# Side-chain swaps in an antibody Fv against a phage protein

The starting design was an antibody Fv of paired heavy and light variable domains, modelled against an acidic stretch of a phage protein and a neighbouring loop. All structures and outcomes described here were computed, and none was measured.

Target sequence: MITKESRFRVIGGETASFNIGDVIRPVKFINNKWMIGHNYRQSLPFNELEDGTYECVSDVSGKLLAKIERIK

Starting design: VH: QVQLVQSGAEVKKPGASVKVSCKASGYTFTDYNMNWVRQAPGQGLEWIGVINPERDKTWLDQKFKDRVTITVDKSTSTAYMELSSLRSEDTAVYYCARSDREYYLLDYWGQGTLVTVSS VL: EIVLTQSPATLSLSPGERATLSCRASESLGNFLYSFLNWFQQKPGQPPKLLIHAASTLASGVPSRFSGSGSGTDFTLTISSLEPEDFAVYFCQQRRGTLKTFGGGTKVEIK

Predicted structure:
């Protein structure tokens, strides 16, 4: 279960907002879903993948912005 | 050589259950995920769900959550899909299809299993 | 809810002609676009076969007469010069998280 104590490491993706190796966290709970990032203003929605990792995909373009793995 | 071999055709009555098997060979079974996709006669493809055999975790399309169970037997490299409370509209060819863990592509498919539901 | 709409439903052409098949993704709340679009070919009595992934990357062993393009919500499969073995049904497919969705298909048939 994902909570505000959960932690994720960025392992891929092509956004200037996150670097590979960054540790990000749930920062905003909207519409029954967590948004994750470094802070409240720079947060993204994410979806679980079938390998147990997660992806952040742009709501506007559909572009893969980040791939992340749960560490906590 | 990757190969997915499915169990034979089934004829069922409404209200029954069906369990289709898919035996994998030619690759390390737990390194890939296994999907189930169906196709009603003359119709398009409908994704049902996927299992990660390494984690023994499943994800289903919401439409099927109450009626489908996807399982694996790692010792025989075999995946199973069970569909319960069958209706005539469940008549279809059921495919297994493996997916990779890099791009999640449905790269190899079984030969299909026809399930016919008739009164 | 995500819907893939393929057009035309049927494309009647002769060998040697150019085929152009369309796949359009619907928008969900929040105006979303998919970049993980794949194309499959299905001949009668056979399972689908992967042709193209990531909109434009040919799968292994697929002839160069097949090409894919597009981005956002609008995607195209092109067959530059139809061969007899190309008369089949073609499906687009997209992924969001674990969820996979297929279009309704375009049947390419002999005129």
């Amino acid at each position: 279960m994902i909570t505000k104590e959960s932690r994720f490491r960025v392992i891929g993706g092509e956004t200037a907002s996150f670097n590979i190796g960054d540790v990000i966290r749930p920062v905003k709970f909207i519409n029954n879903k967590w948004m994750i990032g470094h802070n409240y203003r720079q947060s993204l929605p994410f979806n679980e993948l079938e390998d147990g990792t997660y992806e952040c995909v742009s709501d506007v373009s559909g572009k893969l912005l980040a791939k992340i793995e749960r560490i906590k | 050589q990757v190969q997915l071999v499915q169990s034979g055709a089934e004829v069922k009555k409404p209200g029954a259950s069906v369990k289709v098997s898919c035996k994998a060979s030619g690759y390390t079974f737990t390194d890939y995920n296994m999907n189930w996709v169906r196709q009603a006669p003359g119709q398009g493809l409908e994704w049902i769900g996927v299992i990660n055999p390494e984690r023994d975790k499943t994800w289903l399309d919401q439409k099927f959550k109450d009626r489908v169970t996807i399982t694996v037997d790692k010792s025989t490299s075999t995946a199973y899909m069970e569909l319960s409370s069958l209706r005539s509209e469940d008549t279809a060819v059921y495919y297994c299809a493996r997916s990779d863990r890099e791009y999640y592509l449905l790269d190899y498919w079984g030969q299909g299993t026809l399930v016919t539901v008739s009164s | 809810e995500i819907v893939l709409t393929q057009s035309p439903a049927t494309l009647s052409l002769s060998p040697g002609e150019r085929a152009t098949l369309s796949c359009r993704a619907s928008e969900s709340l929040g105006n979303f676009l998919y970049s993980f679009l794949n194309w499959f070919q299905q001949k009668p009595g056979q399972p689908p076969k992967l042709l193209i992934h990531a909109a434009s990357t040919l799968a292994s062993g697929v002839p160069s007469r097949f090409s894919g393009s597009g981005s956002g919500t609008d995607f195209t499969l092109t067959i530059s010069s139809l061969e007899p073995e190309d008369f089949a049904v073609y499906f687009c497919q997209q992924r969001r998280g674990t969820l996979k969705t297929f279009g309704g298909g375009t049947k390419v048939e002999i005129k």

Residues are numbered sequentially along each chain, without an antibody numbering scheme, and those labelled heavy or light belong to the Fv.

The target's Glu50 sat between the two chains. Heavy Asn33, Asn52 and Ser99 hydrogen-bonded to it, and light Lys100 met it in a salt bridge. Heavy Lys57 and Trp59 engaged target Glu48, while heavy Tyr104 lay over target Leu49 to Asp51. Light Arg95 paired with target Glu55, and CDR-L1 reached the loop around target Val60. Each candidate was made from, and compared with, the best design so far, called the reference.

## Light Lys100 to Tyr

This candidate ranked far lower than the reference. The CDR-L3 lysine had formed a salt bridge with target Glu50, which neutral tyrosine cannot do. The variant could not be placed reliably, but the lost charge is a likely cause.

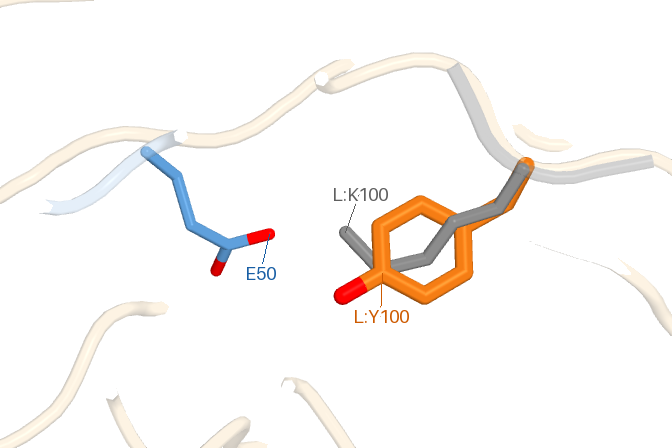
Light Lys100 to Tyr, laid onto the earlier pose near target Glu50, with the old side chain gray, the new one orange and target residues blue. In every panel, a dashed line is a polar contact in that particular model; some don't hold up in repeat predictions, and the text doesn't count them.

## Light Gly30 to Lys

Lysine at this CDR-L1 position gave a poorer predicted binder, with an uncertain pose. The glycine had only grazed target Asp59 and Val60. A positive charge might seem suited to that aspartate, but the loop may have needed glycine's small size or flexibility.

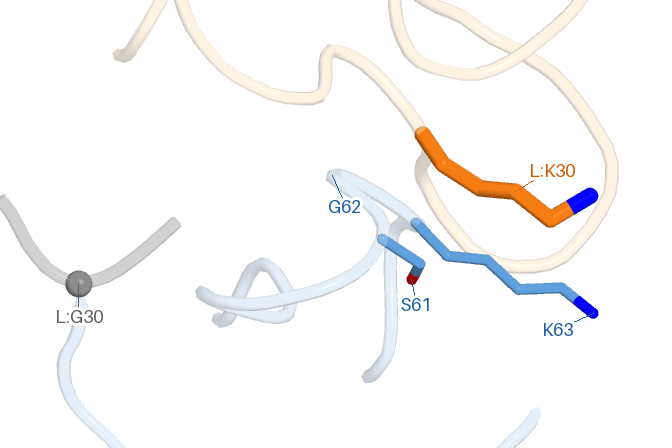
Light Gly30 to Lys, laid onto the earlier pose near target Ser61, Gly62 and Lys63.

## Heavy Asn33 to Arg and Arg55 to Thr, light Leu33 to Gly and Tyr34 to Phe

Together these swaps ranked far worse. Heavy Asn33 had hydrogen-bonded to the side chain and backbone of target Glu50, and heavy Arg55 to the backbone of target Asp51. Both light residues had only brushed target Ser61 and Gly62. No dependable pose emerged, and no single swap could be blamed.

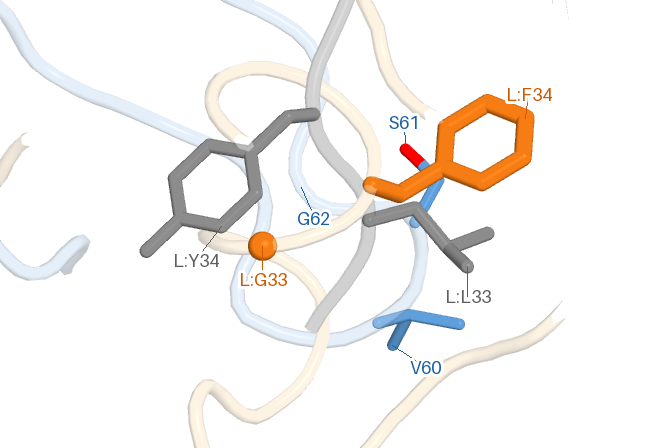
Light Tyr34 to Phe and Leu33 to Gly, with target Val60, Ser61 and Gly62.

## Heavy Tyr104 to Ala, light Leu33 to Met

The pair was inferior by the score, and its pose was unresolved. Heavy Tyr104 had covered target Leu49, Glu50 and Asp51 and hydrogen-bonded to Asp51 and Lys67. Alanine has neither ring nor hydroxyl, so it probably mattered more than the swap at peripheral light Leu33, although the two were not separated.

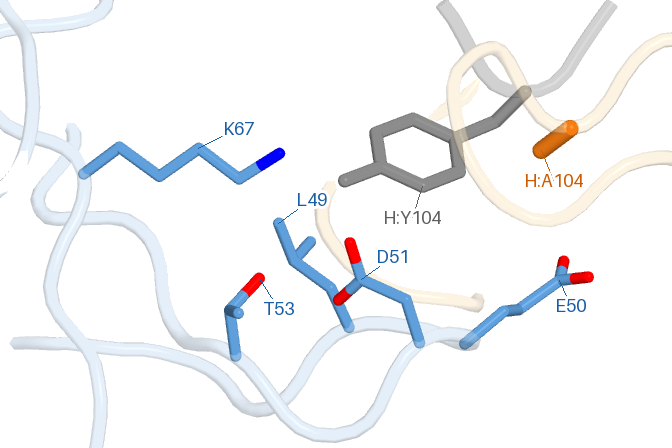
Heavy Tyr104 to Ala, with target Leu49, Glu50, Asp51, Thr53 and Lys67.

## Heavy Asn33 to Asp, light Gly97 to His

This combination was a much poorer predicted binder and had no trustworthy placement. Aspartate would put a negative charge where asparagine had bonded to target Glu50. Histidine would add bulk where the glycine backbone had bonded to target Glu55. Either could have disrupted the fit.

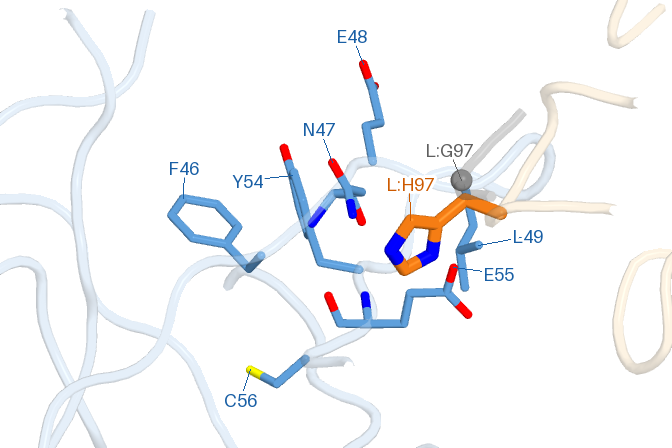
Light Gly97 to His, laid onto the earlier pose near target Asn47, Glu48, Leu49 and Glu55.

## Heavy Trp59 to Leu, light Tyr34 to Gln

With these swaps the design ranked far lower. The tryptophan had rested on target Glu48 and Glu50 and hydrogen-bonded to Glu48, whereas the tyrosine had made only glancing contacts. Leucine lacks a flat ring and a side-chain donor, but without a reliable pose or separate swaps this remained a tentative explanation.

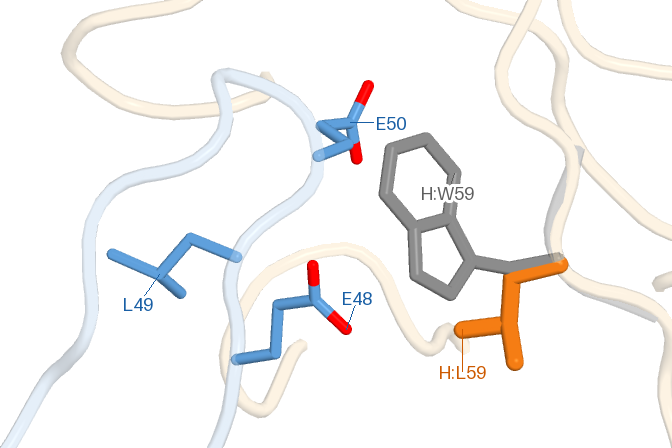
Heavy Trp59 to Leu, laid onto the earlier pose near target Glu48, Leu49 and Glu50.

## Heavy Asn52 to Ala, light Leu33 to Val, Tyr34 to Asn and Gly97 to Glu

The resulting candidate ranked far worse and could not be positioned with confidence. Alanine removed the amide that had bonded to the backbone of target Glu50, and glutamate brought a like charge towards target Glu55. Both were plausible liabilities, inseparable from the two swaps at the CDR-L1 margin.

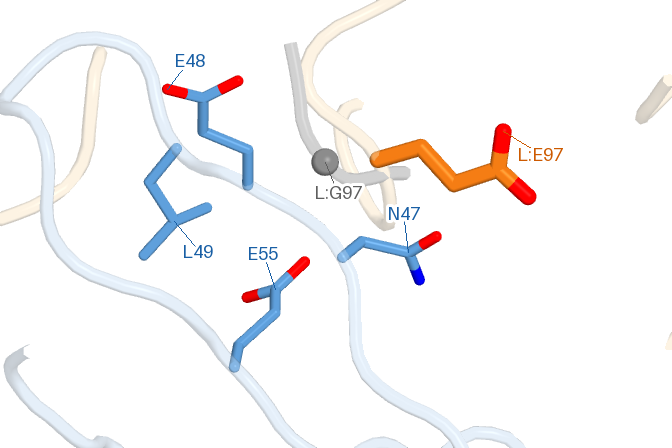
Light Gly97 to Glu, laid onto the earlier pose near target Asn47, Glu48, Leu49 and Glu55.

## Light Thr98 to Tyr

The tyrosine variant ranked higher and became the reference. Threonine had packed against target Leu49 and Glu50. Tyrosine lay against Glu48 and Glu50, and its backbone hydrogen-bonded to that of Glu48. The broad ring may have helped seat CDR-L3 along this target strand.

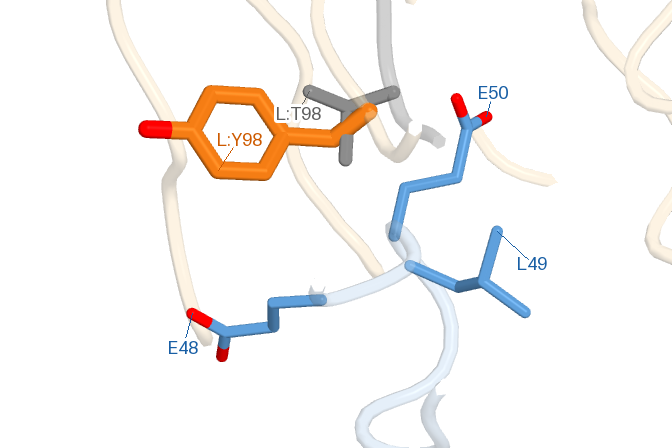
Light Thr98 to Tyr, with target Glu48, Leu49 and Glu50.

## Heavy Arg55 to Lys, light Ser28 to Arg, Phe32 to Tyr and Lys100 to Arg

This set gave a better predicted binder, and all four swaps were carried forward. Light Tyr32 settled against target Val57, whereas phenylalanine had only skimmed Gly62. Light Arg100 preserved the salt bridge to target Glu50, and light Arg28 found no stable partner. Heavy Lys55 still touched target Asp51 but lacked arginine's hydrogen bond, and heavy Asn33 lost its bonds to Glu50. The new packing or added positive charge may have outweighed these losses, but no swap was isolated.

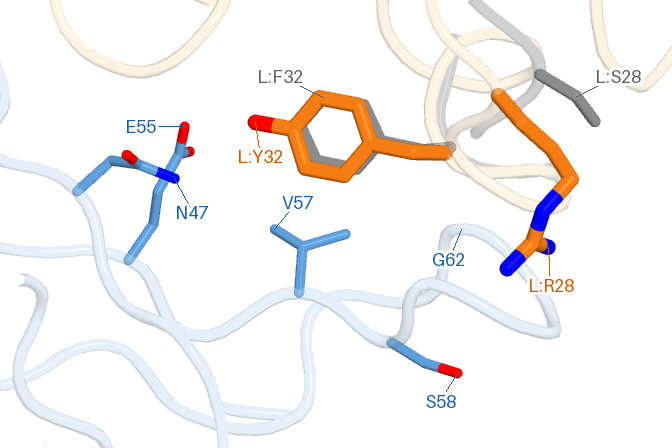
Light Phe32 to Tyr and Ser28 to Arg, with target Asn47, Glu55, Val57, Ser58 and Gly62.

## Light Tyr32 to Phe and Tyr98 to Ser

The double swap ranked lower. Light Phe32 gave up the contact with target Val57. Light Ser98 kept the backbone bond to target Glu48 but no longer packed against Glu48 or Leu49. CDR-L1 also lost hydrogen bonds to target Val60 and Gly62. Reduced packing at either site could have contributed.

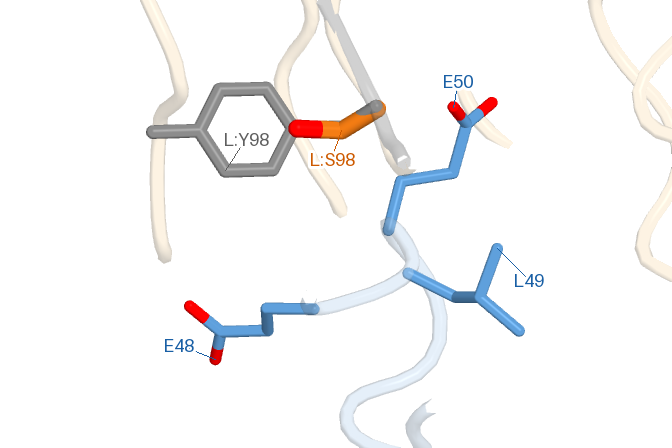
Light Tyr98 to Ser, with target Glu48, Leu49 and Glu50.

## Heavy Glu102 to Lys

Reversing this charge left the ranking essentially unchanged, and the reference was kept. Neither CDR-H3 side chain touched the target consistently, which probably explains the indifference.

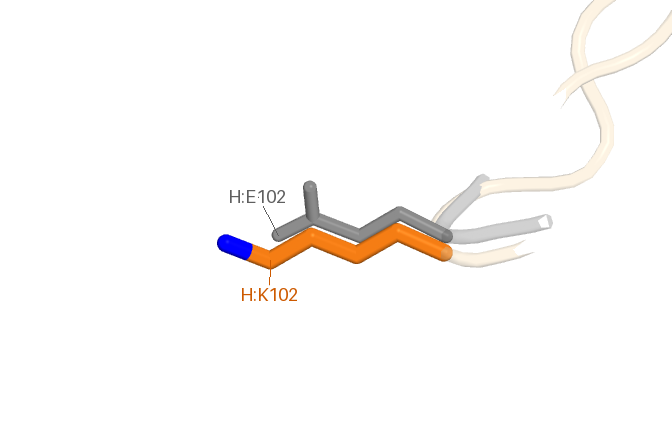
Heavy Glu102 to Lys, with no target residue close enough to be drawn.

## Heavy Arg101 to Lys

This candidate ranked about level with the reference and was not adopted. Arginine had leaned on target Asp51, while lysine merely grazed Lys67. Heavy Tyr104 also stopped packing against Asp51, suggesting that this packing contributed little.

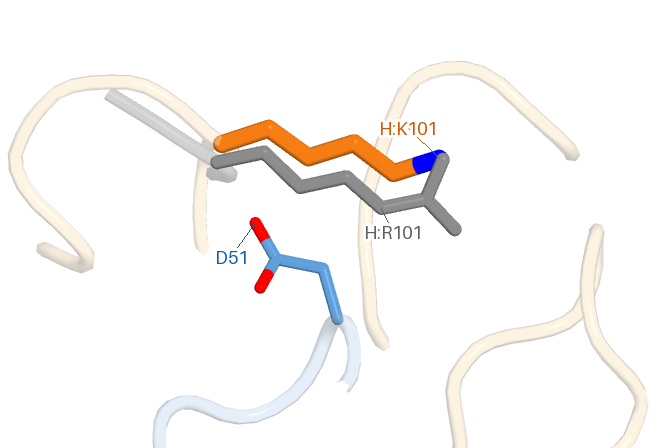
Heavy Arg101 to Lys, with target Asp51.

## Heavy Ser99 to Arg

Arginine here was markedly inferior by the score, even though it replaced serine's hydrogen bond to target Glu50 with a salt bridge. Heavy Asn33 regained a bond to the Glu50 backbone, but heavy Lys57 lost its salt bridge to target Glu48, and heavy Arg101 and Tyr104 lost packing. The long side chain probably crowded a site suited to a small one.

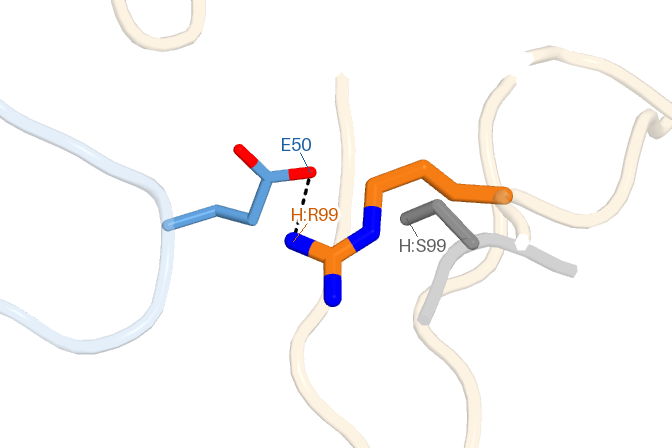
Heavy Ser99 to Arg, with target Glu50.

## Heavy Trp59 to His

The histidine variant ranked much the same, so the reference stood. Its ring still rested on target Glu48, without tryptophan's hydrogen bond or contact with Glu50. Heavy Asn52 and Lys55 also lost their contacts with target Glu50 and Asp51. A smaller aromatic ring apparently sufficed.

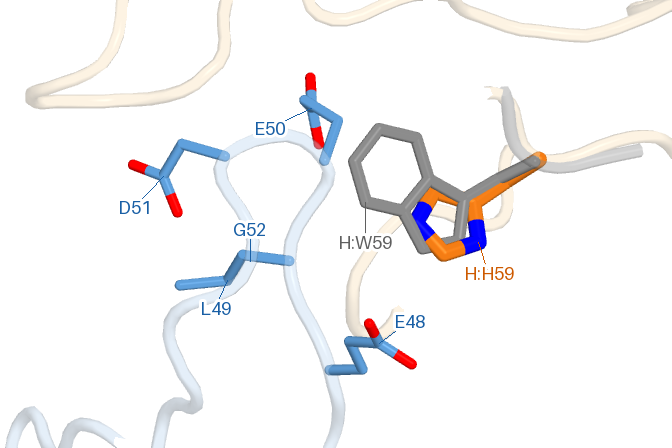
Heavy Trp59 to His, with target Glu48 through Gly52.

## Light Tyr98 to Met

Methionine made a poorer predicted binder. Like tyrosine, it packed along target Glu48 to Glu50, but the backbone bond to Glu48 disappeared, as did CDR-L1 bonds to target Asp59 and Gly62. Of the residues tried here, only tyrosine combined packing on Glu48 with that backbone bond, which may explain its advantage.

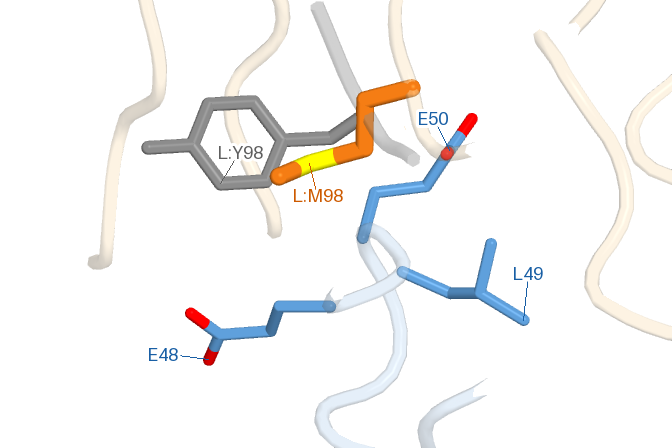
Light Tyr98 to Met, with target Glu48, Leu49 and Glu50.

## Heavy Val50, Asn52, Lys57 and Trp59 to His

Placing four histidines in CDR-H2 gave a candidate that ranked worse. Heavy His50 and His59 stayed against target Glu50 and Glu48, respectively. Heavy His52 traded the bond to the Glu50 backbone for packing on target Asp51, and heavy His57 lost the salt bridge to Glu48. New hydrogen bonds elsewhere did not compensate. Since His59 alone had been tolerated, the cost probably lay in the other swaps or their combination.

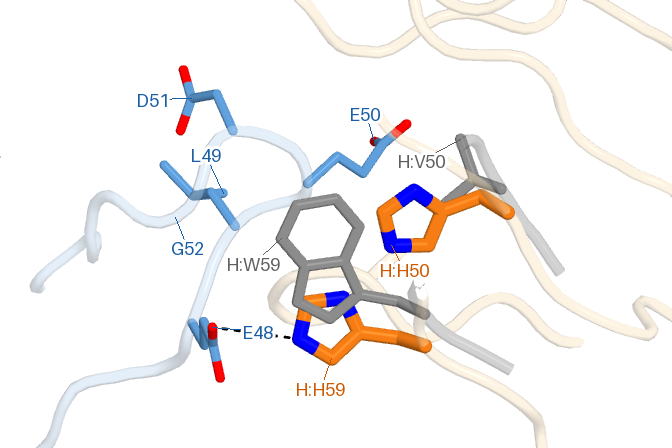
Heavy Trp59 to His and Val50 to His, with target Glu48 through Gly52.

## Heavy Asn33 to Leu and Lys57 to Thr

These swaps made no appreciable difference to the ranking and were not retained. Leucine packed against target Glu50, as asparagine had, and also reached Asp51. Threonine gave up the salt bridge to target Glu48, while light Asn31 gained a backbone bond to target Val60. Either the bridge was dispensable or the gains offset it.

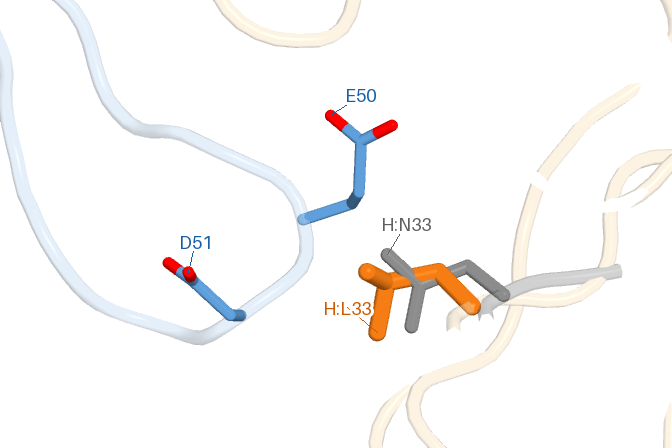
Heavy Asn33 to Leu, with target Glu50 and Asp51.

## Heavy Glu102 to Lys, light Phe36 to Gly

This candidate was superior by the score and became the reference. Heavy Lys102 again had no steady contact and had been neutral alone, pointing to the glycine as the likelier cause. Removing the phenylalanine sacrificed its packing on target Val57, and light Asn31 lost bonds to target Asp59 and Val60. However, light Tyr34 now packed against and hydrogen-bonded to target Glu55, and light Tyr32 reached target Ser61. The vacated space apparently let CDR-L1 resettle.

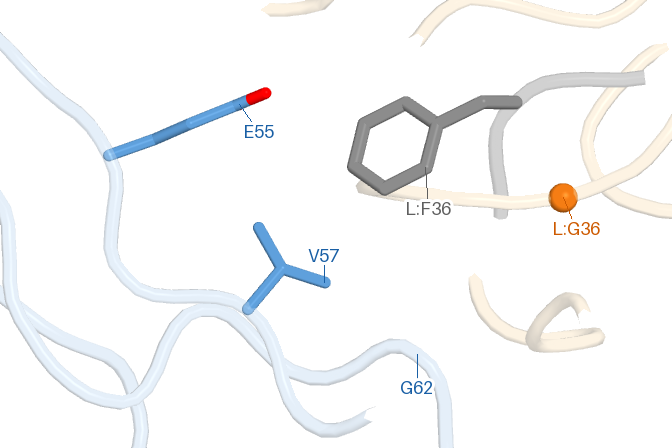
Light Phe36 to Gly, with target Glu55, Val57 and Gly62.

## The resulting design

That candidate was the best overall and ranked far higher than the start, although its predicted interface was only moderately confident. It carried heavy Lys55 and Lys102 with light Arg28, Tyr32, Gly36, Tyr98 and Arg100.

Final design: VH: QVQLVQSGAEVKKPGASVKVSCKASGYTFTDYNMNWVRQAPGQGLEWIGVINPEKDKTWLDQKFKDRVTITVDKSTSTAYMELSSLRSEDTAVYYCARSDRKYYLLDYWGQGTLVTVSS VL: EIVLTQSPATLSLSPGERATLSCRASERLGNYLYSGLNWFQQKPGQPPKLLIHAASTLASGVPSRFSGSGSGTDFTLTISSLEPEDFAVYFCQQRRGYLRTFGGGTKVEIK

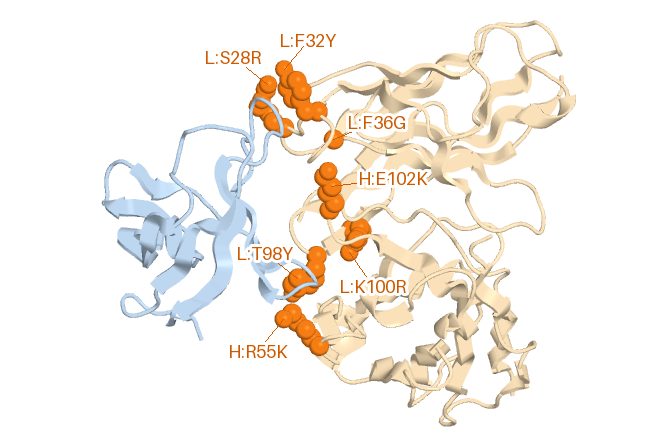
The final complex, with the target pale blue, the binder pale orange and side chains that differ from the start as orange spheres.

## What the target wanted from a binder

The predictions favored an interface centred on target Glu50, with a positive side chain at light 100 and a small hydrogen-bond donor at heavy 99. Beside target Glu48 they favored tyrosine at light 98 and an aromatic ring at heavy 59. Heavy Tyr104 remained across target Leu49 to Asp51, while light Arg95 and Gly97 held target Glu55, although their individual contributions were not isolated. In CDR-L1, the preferred arrangement combined tyrosines at light 32 and 34 with glycine at light 36.

The swaps to avoid were tyrosine at light 100, arginine at heavy 99, lysine at light 30 and methionine at light 98. Less certainly, the same applied to charged residues at heavy 33 and larger ones at light 97, which appeared only in combinations. Despite the target's acidic surface, added positive charge did not reliably improve predicted binding, and room for the side chain appeared to matter as well.